Mutations in an antibody Fv designed against an RNA 2',3'-cyclic phosphodiesterase

The target is the RNA 2',3'-cyclic phosphodiesterase of an Alphaproteobacteria bacterium: MIRLFVALDIPEAVSDRLSLLETGIPGARWTPSDNLHLTLRFIGEVNEATARDIDDVLSTIRSAQFALSLSGLDTFGGRRPHALFIKTRPSTELVHLQAKVDNALHRLGLTLEARKFVPHVTLARLRDVPEAKLAAFIQSANLFDTGPFPVDGFCLFSSELGEEGSTYFIERRYPLQAA

The starting Fv is: VH: QVQLQESGPGLVKPSETLSLTCTVSGGSIDNLHPENGWIRQPPGKGLEWIGSIEGDGDTFYNPSLKSRVTISVDTSKNQFSLKMNSMTAADTAVYYCARYDYYSYIETEDDQGQVKMYWGQGTLVTVSS VL: QSALTQPPSVSGAPGQRVAISCTGSSAGIGSIHNAHWYQQLPRTAPKLLIYGENKRPSGVPDRFSGSQSGTSASLVITGLQPEDEADYFCQSYVASQLAIVFGTGTKVTVL

The predicted pose of the binder on its target:
């Protein structure tokens, strides 16, 4: 069994800028800079035959290259936040690409968990973080913006759980179409 | 709710091109999640998938039919279409347009994220010799 | 063209259990993934009965159930009713061909 997800990897220059945000919250477990990614679709554990089928359907995707910017921090988990993330600026191209990925996987007949696509890059896992410190941190980073960076492809990732968290491997990279 | 209606000729001469249109009401054809397509059924026989199209115009075809099939979308009319060249008597069938809607976001509590499949009424196309 | 293999017909008395198999091995298709099932009454369009192996759309009675192993799918009808007399088709996606493939169809007769 192999644990898979589809995502954009984040360019090193952008990851370096994001890592500058990764301090100042007690109890935060910060995402390592080389683990930063924007998930398009989580798949889960599949066997090798299904993994090859997934590669085949993702290879059919034809979508245009575009630029993306990250700005705005928020949390998941409501009253007990468990993740801190940075949002994308609105992008119709990103939403379109995510829909193409979903369509391809549903064409294969995979029964995937239904949920709204909320584009984000997770910066930290949170446990018992003081609410006031978290709110102040979010407010202080309100104006952070990566500026535009190119998105020229997307990836099929595998993951392995270790003692210090997950290790991600790019299994395949799929190019987007140049203008 | 979403409804599909086929339109086009019921009679086609051998070697000519079949042209069918499916009009979608109650849902937008340029939504990215639904997959729209064509399925046919010869009288008294099974179903055959012809092809599918996404709202952005990307197409997927049955490999056995691909050389003579074109599916297209017209978002301004909320329609998608089938053209099939070089018709023969073996192509006589009921032609269905269909829409597979799997969008994961629930707009109302009653939707609960269910998959929905919509079919047109079907149109018999006879290839006369 | 390839088709998934189904028995041409099955029959049962009202209240009985019938099962319909769907296999790809005779058509050279390896595994069946997340099969869908359709019911077709005479002179009507097919209706989605089961999707994603074993899920029922709203309005489908729970006497219809689906199951799947890596080589085949099965539709089971318990408590067979006269209105269940119809043609039944399985459907799967074949990734190596990038194609949707239907089964050959099974006529269910209620005796």

The site is mostly helical, spanning target residues D53 to T60 and V95 to L108, with neighboring loop residues such as G109 and K116. At the start, VH acidic residues pair with K100 and R107, VH Y102 lies against D102, N103 and H106, and VL covers D53, V57, L108 and G109. Binder residues are marked VH or VL, and unmarked residues belong to the target. Numbering is sequential along each chain and follows no antibody scheme.

All structures and binding effects are computed, not measured. Each candidate is built on, and compared with, the best design so far, called the working design.

1. VH Y102I is predicted to weaken binding. The tyrosine, in CDR-H3, rests against N103 and hydrogen-bonds to it, including its backbone. Isoleucine still touches target D102 and H106 but has no polar group and loses N103. New contacts from VH Y100 and VH V115 to H106 apparently do not compensate, and the tyrosine stays.

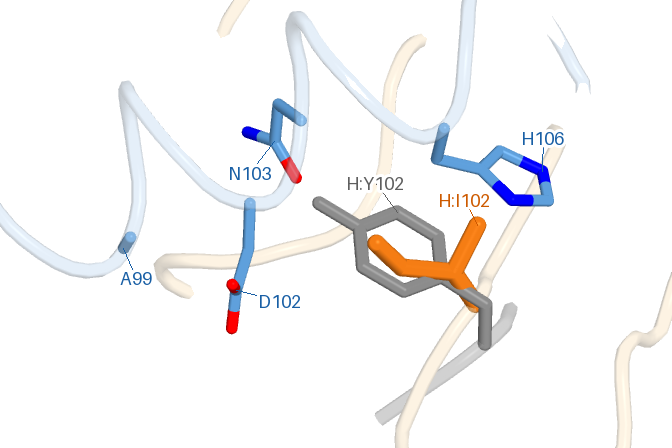
VH Y102I near target D102, N103 and H106, with the old side chain gray, the new one orange and target residues blue. In every panel, a dashed line is a polar contact in that particular model; the text counts only contacts that most of the models share.

2. VH H33Y leaves computed binding about the same. In CDR-H1, the histidine touches A99 and D102, whereas tyrosine touches only A99, and VH Y102 loses its packing against N103. These changes seem to matter little here, and the mutation is not kept.

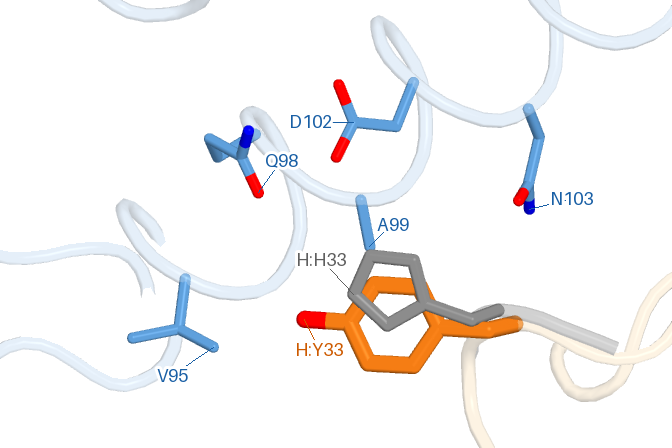
VH H33Y beside target A99, D102 and N103.

3. VL Y93W is expected to hurt badly. The CDR-L3 tyrosine sits against V57, R107 and L108. With tryptophan, the complex cannot be modelled reliably, so there are no new contacts to interpret. The larger ring may not fit, and the candidate is dropped.

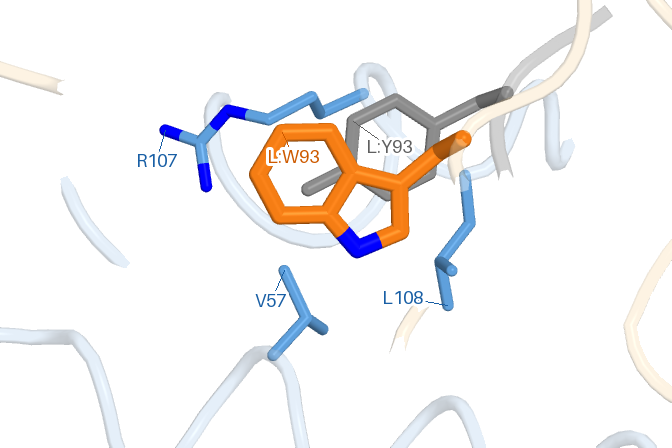
VL Y93W with target V57, R107 and L108.

4. VH S104T is predicted to strengthen binding. The CDR-H3 serine only grazes A114, R115 and K116. Threonine hydrogen-bonds to target D102, and its backbone pairs with that of R115. It keeps a hydroxyl while adding a branch that may steady the loop. This candidate becomes the working design.

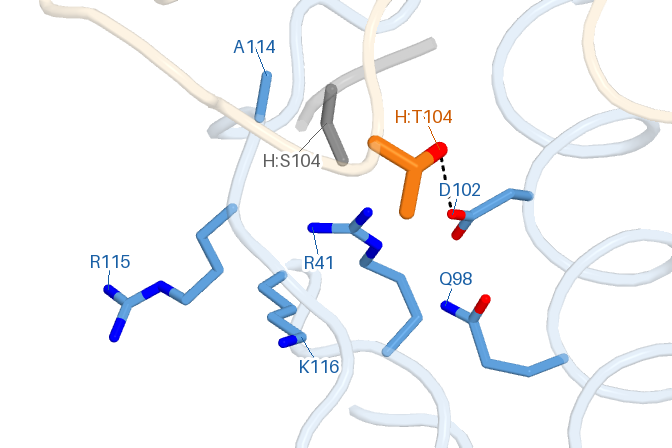
VH S104T among target D102, A114, R115 and K116.

5. With VH Y100E, computed binding goes up sharply. Both side chains make only marginal contact with H106, so direct contacts do not explain the gain. Elsewhere, hydrogen bonds appear from VH H33 to N103 and from VL H33 to D53, and VH T104 settles against D102, while contacts with A114 and T111 are lost. Glutamate may let the loops seat better, or suit a site rich in basic residues. It is carried forward.

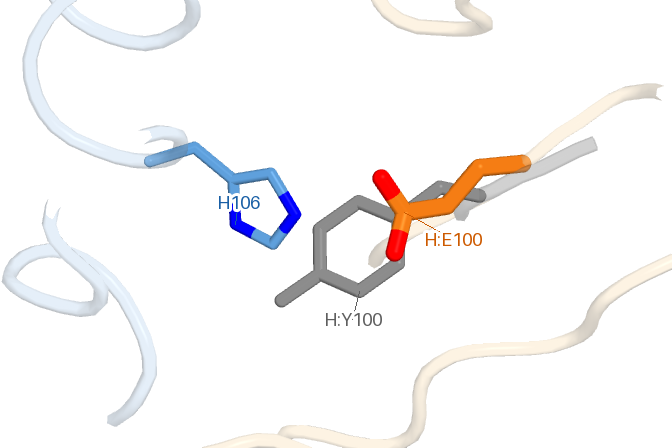
VH Y100E next to target H106.

6. VL Y93L is predicted to destabilize the complex. Leucine retains R107 and L108 but no longer reaches V57. VL L98 picks up that contact, while VH Y105 loses K116. Since tryptophan also fares poorly, this spot probably calls for the particular size and shape of tyrosine, which is retained.

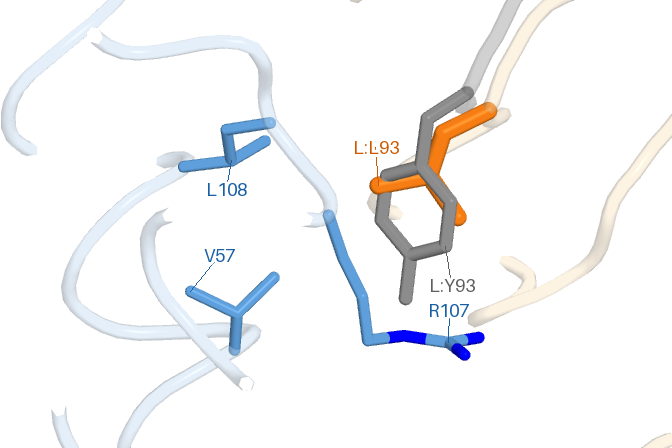
VL Y93L facing target V57, R107 and L108.

7. VL N34W is predicted to weaken binding greatly. In the working design, this CDR-L1 asparagine hydrogen-bonds to the H106 backbone and touches L108 and G109. Tryptophan adds contact with T50 and L110 but loses the hydrogen bond. The salt bridge from VH E35 to R107 and the bond from VH Y102 to the target D102 backbone also disappear, suggesting that the bulky ring shifts the interface. The mutation is discarded.

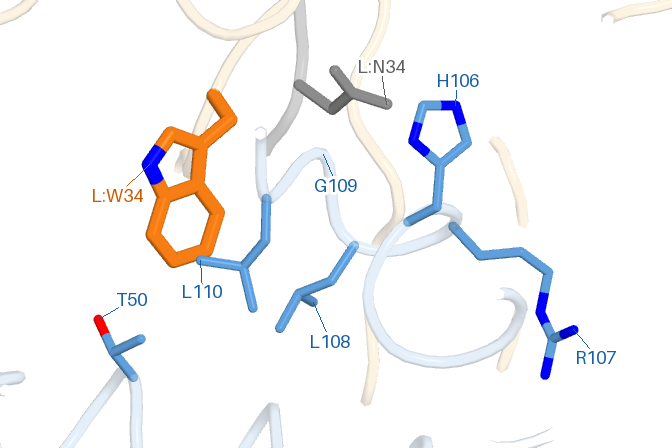
VL N34W near target T50, H106, L108, G109 and L110.

8. VL N34F is expected to hurt. Phenylalanine touches T50, G109 and L110, giving up L108 and the bond to the H106 backbone. VL K55 gains T111 and VH Y105 loses R115. The smaller ring seems less disruptive than tryptophan, but its packing appears to be a poor exchange for the amide's hydrogen bond. Asparagine stays.

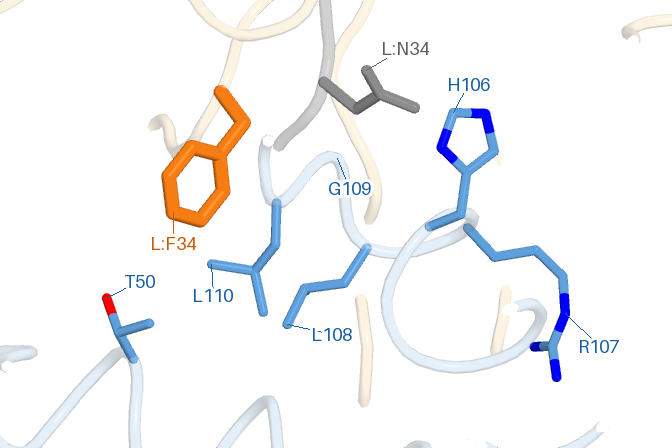
VL N34F near target T50, H106, G109 and L110.

9. VH E100H/VL Y93E is predicted to destabilize the complex severely. The pair removes the recently adopted glutamate near H106 and puts a charge where tyrosine meets V57, R107 and L108. No dependable binding geometry emerges. Either mutation could be responsible, and neither is kept.

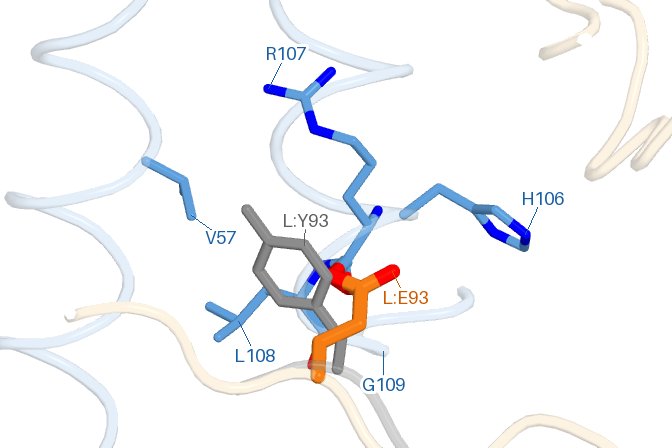
VL Y93E with target V57, R107 and L108.

10. Computed binding goes down steeply with VH Y102D. Aspartate touches and hydrogen-bonds to H106, but the tyrosine's bonds to N103 and the target D102 backbone are gone. VH E54, VH T104 and VH Y105 also lose packing contacts. Like isoleucine, aspartate is probably too short to span this stretch of helix, and its charge near target D102 may add to the cost. The working design is unchanged.

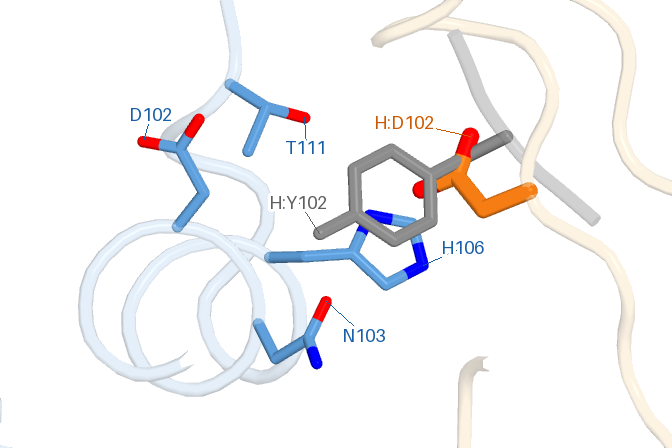
VH Y102D beside target D102, N103 and H106.

11. VL G52D is expected to hurt substantially. The CDR-L2 glycine only brushes L112, and the aspartate variant yields no trustworthy model of the complex, so contacts cannot explain the result. The position may lack room for a charged side chain or need glycine's backbone freedom. Glycine is retained.

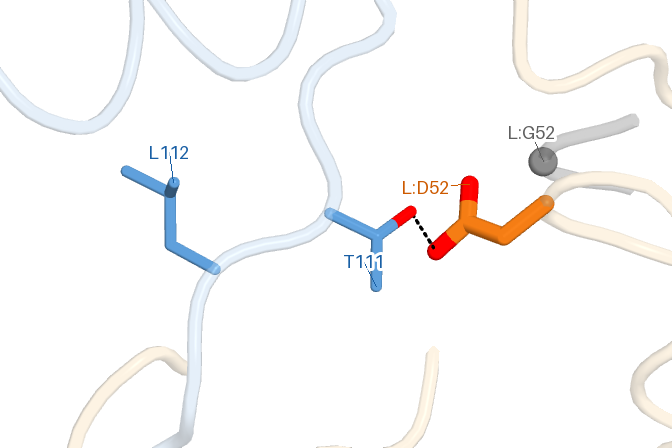
VL G52D close to target T111 and L112.

12. VH L32F/VL H33R is predicted to weaken binding. Phenylalanine keeps the leucine's contacts with H96 and A99 and its backbone bond to N103, and adds V95. Arginine replaces the histidine's hydrogen bond and packing at D53 with a salt bridge, keeps L108 and bonds to T50. These contacts look favorable and do not account for the decline, which cannot be assigned to either mutation. Both are dropped.

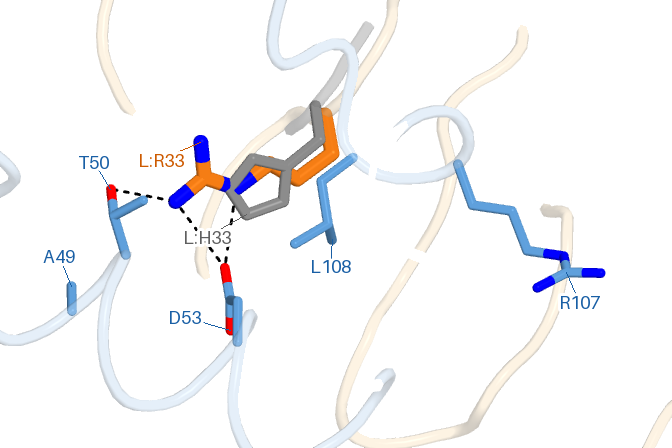
VL H33R near target T50, D53 and L108.

13. With VH D58W, computed binding goes down. The CDR-H2 aspartate forms a salt bridge with K100, whereas tryptophan leans on R62 instead. An acid probably suits these basic neighbors better than a large neutral ring, and aspartate stays.

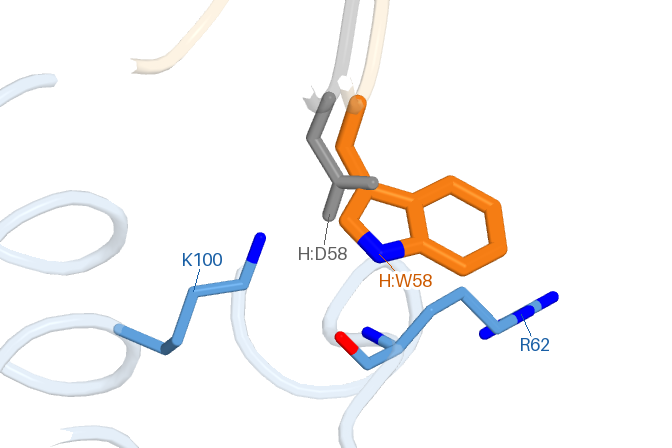
VH D58W with target R62 and K100.

14. VH H33Y/VL N34Q is predicted to destabilize the complex markedly. Tyrosine keeps A99 but lacks the hydrogen bond that VH H33 now makes to N103. Glutamine touches H106 and G109, but loses L108 and the bond to the H106 backbone, perhaps because its amide sits farther out. VH H33Y alone was neutral, but that was before the N103 bond formed, so either mutation may contribute. Neither is adopted.

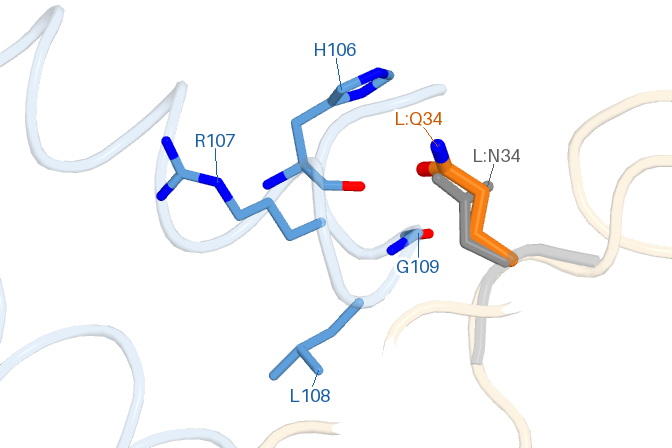
VL N34Q beside target H106, L108 and G109.

15. VH L32I makes little difference to predicted binding. Isoleucine preserves the contacts with H96 and A99 and the backbone bond to N103, and also touches K100. The two similarly sized aliphatic side chains appear interchangeable on this helix face, and leucine remains.

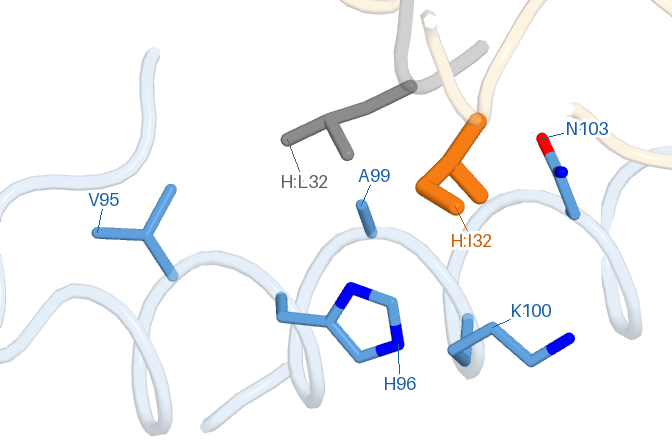
VH L32I against target H96, A99, K100 and N103.

16. VH G55F/VH D111E is expected to help. The CDR-H2 glycine has no lasting contact, whereas phenylalanine lies against H96 and K100. Neither acid at VH 111, in CDR-H3, consistently reaches the target. VH D58 gains a salt bridge to R62, VH F60 meets T60, and VH E54 shifts its packing from N103 to K100, while VH D56 loses its hydrogen bond to H96. The added ring is a plausible source of the gain, but neither mutation is tested alone. Both enter the working design.

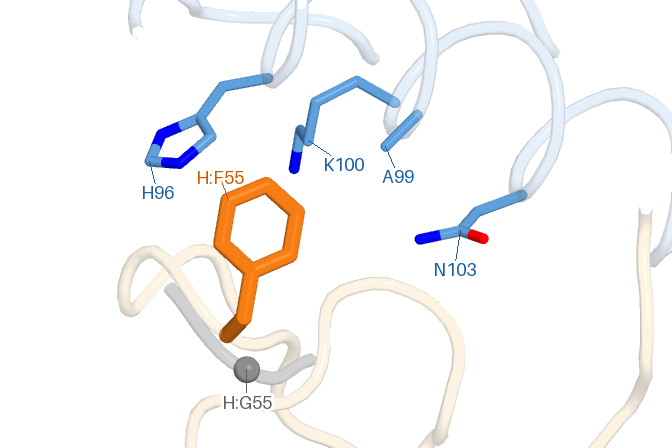
VH G55F next to target H96 and K100.

17. VL N34F, on this updated background, is predicted to weaken binding. Phenylalanine keeps G109 and adds L110 but again forfeits the bond to the H106 backbone. VL H33 loses its packing against D53 and L108, and the bridge from VH D58 to R62 disappears. Every replacement tried at VL 34 loses that backbone bond, which suggests it matters. Asparagine is kept.

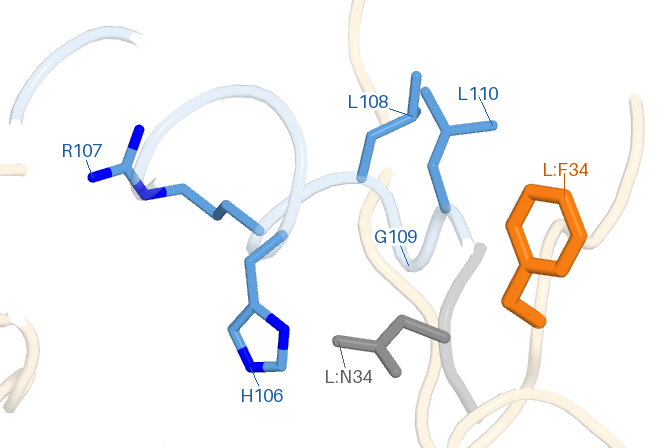
VL N34F near target H106, G109 and L110.

The best design is candidate 16, which carries VH G55F/Y100E/S104T/D111E and an unchanged VL. Its modelled interface is confident, and its predicted binding is far stronger than that of the starting Fv. In this model, VH E100 hydrogen-bonds to H106, while VH T104 touches D102 without its earlier hydrogen bonds.

The final sequence is: VH: QVQLQESGPGLVKPSETLSLTCTVSGGSIDNLHPENGWIRQPPGKGLEWIGSIEFDGDTFYNPSLKSRVTISVDTSKNQFSLKMNSMTAADTAVYYCAREDYYTYIETEDEQGQVKMYWGQGTLVTVSS VL: QSALTQPPSVSGAPGQRVAISCTGSSAGIGSIHNAHWYQQLPRTAPKLLIYGENKRPSGVPDRFSGSQSGTSASLVITGLQPEDEADYFCQSYVASQLAIVFGTGTKVTVL

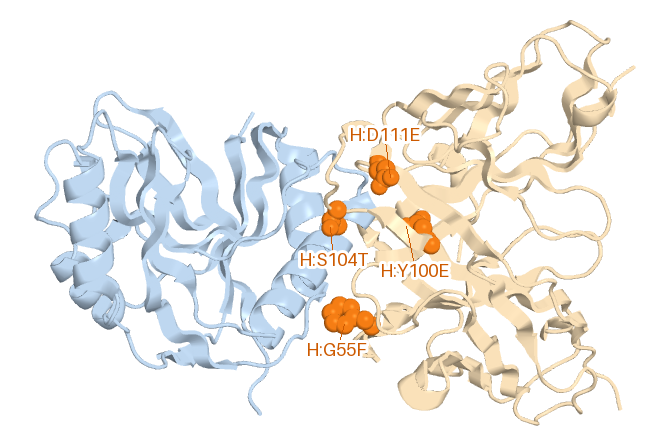
The final complex, with the target pale blue, the binder pale orange and side chains that differ from the start as orange spheres.

For this target, the predictions favor a binder that hydrogen-bonds along the helix from D102 to H106 and meets the basic residues with acids. They favor tyrosine at VH 102 to reach N103, asparagine at VL 34 for the H106 backbone, and tyrosine at VL 93 against V57, R107 and L108. Glutamate is strongly preferred to tyrosine at VH 100, and threonine is preferred to serine at VH 104. Aspartate at VH 58 pairs with R62 and K100, alongside the untested acids VH E35, VH E54 and VH D56, which engage K100 or R107. Leucine or isoleucine suits VH 32, and phenylalanine at VH 55 appears to suit H96 and K100, although it is supported only together with VH D111E.

The predictions disfavor shorter side chains at VH 102, aromatic rings at VL 34, tryptophan or leucine at VL 93, tryptophan at VH 58 and aspartate in place of VL G52. Extra packing is generally not expected to help when it costs an existing hydrogen bond or salt bridge.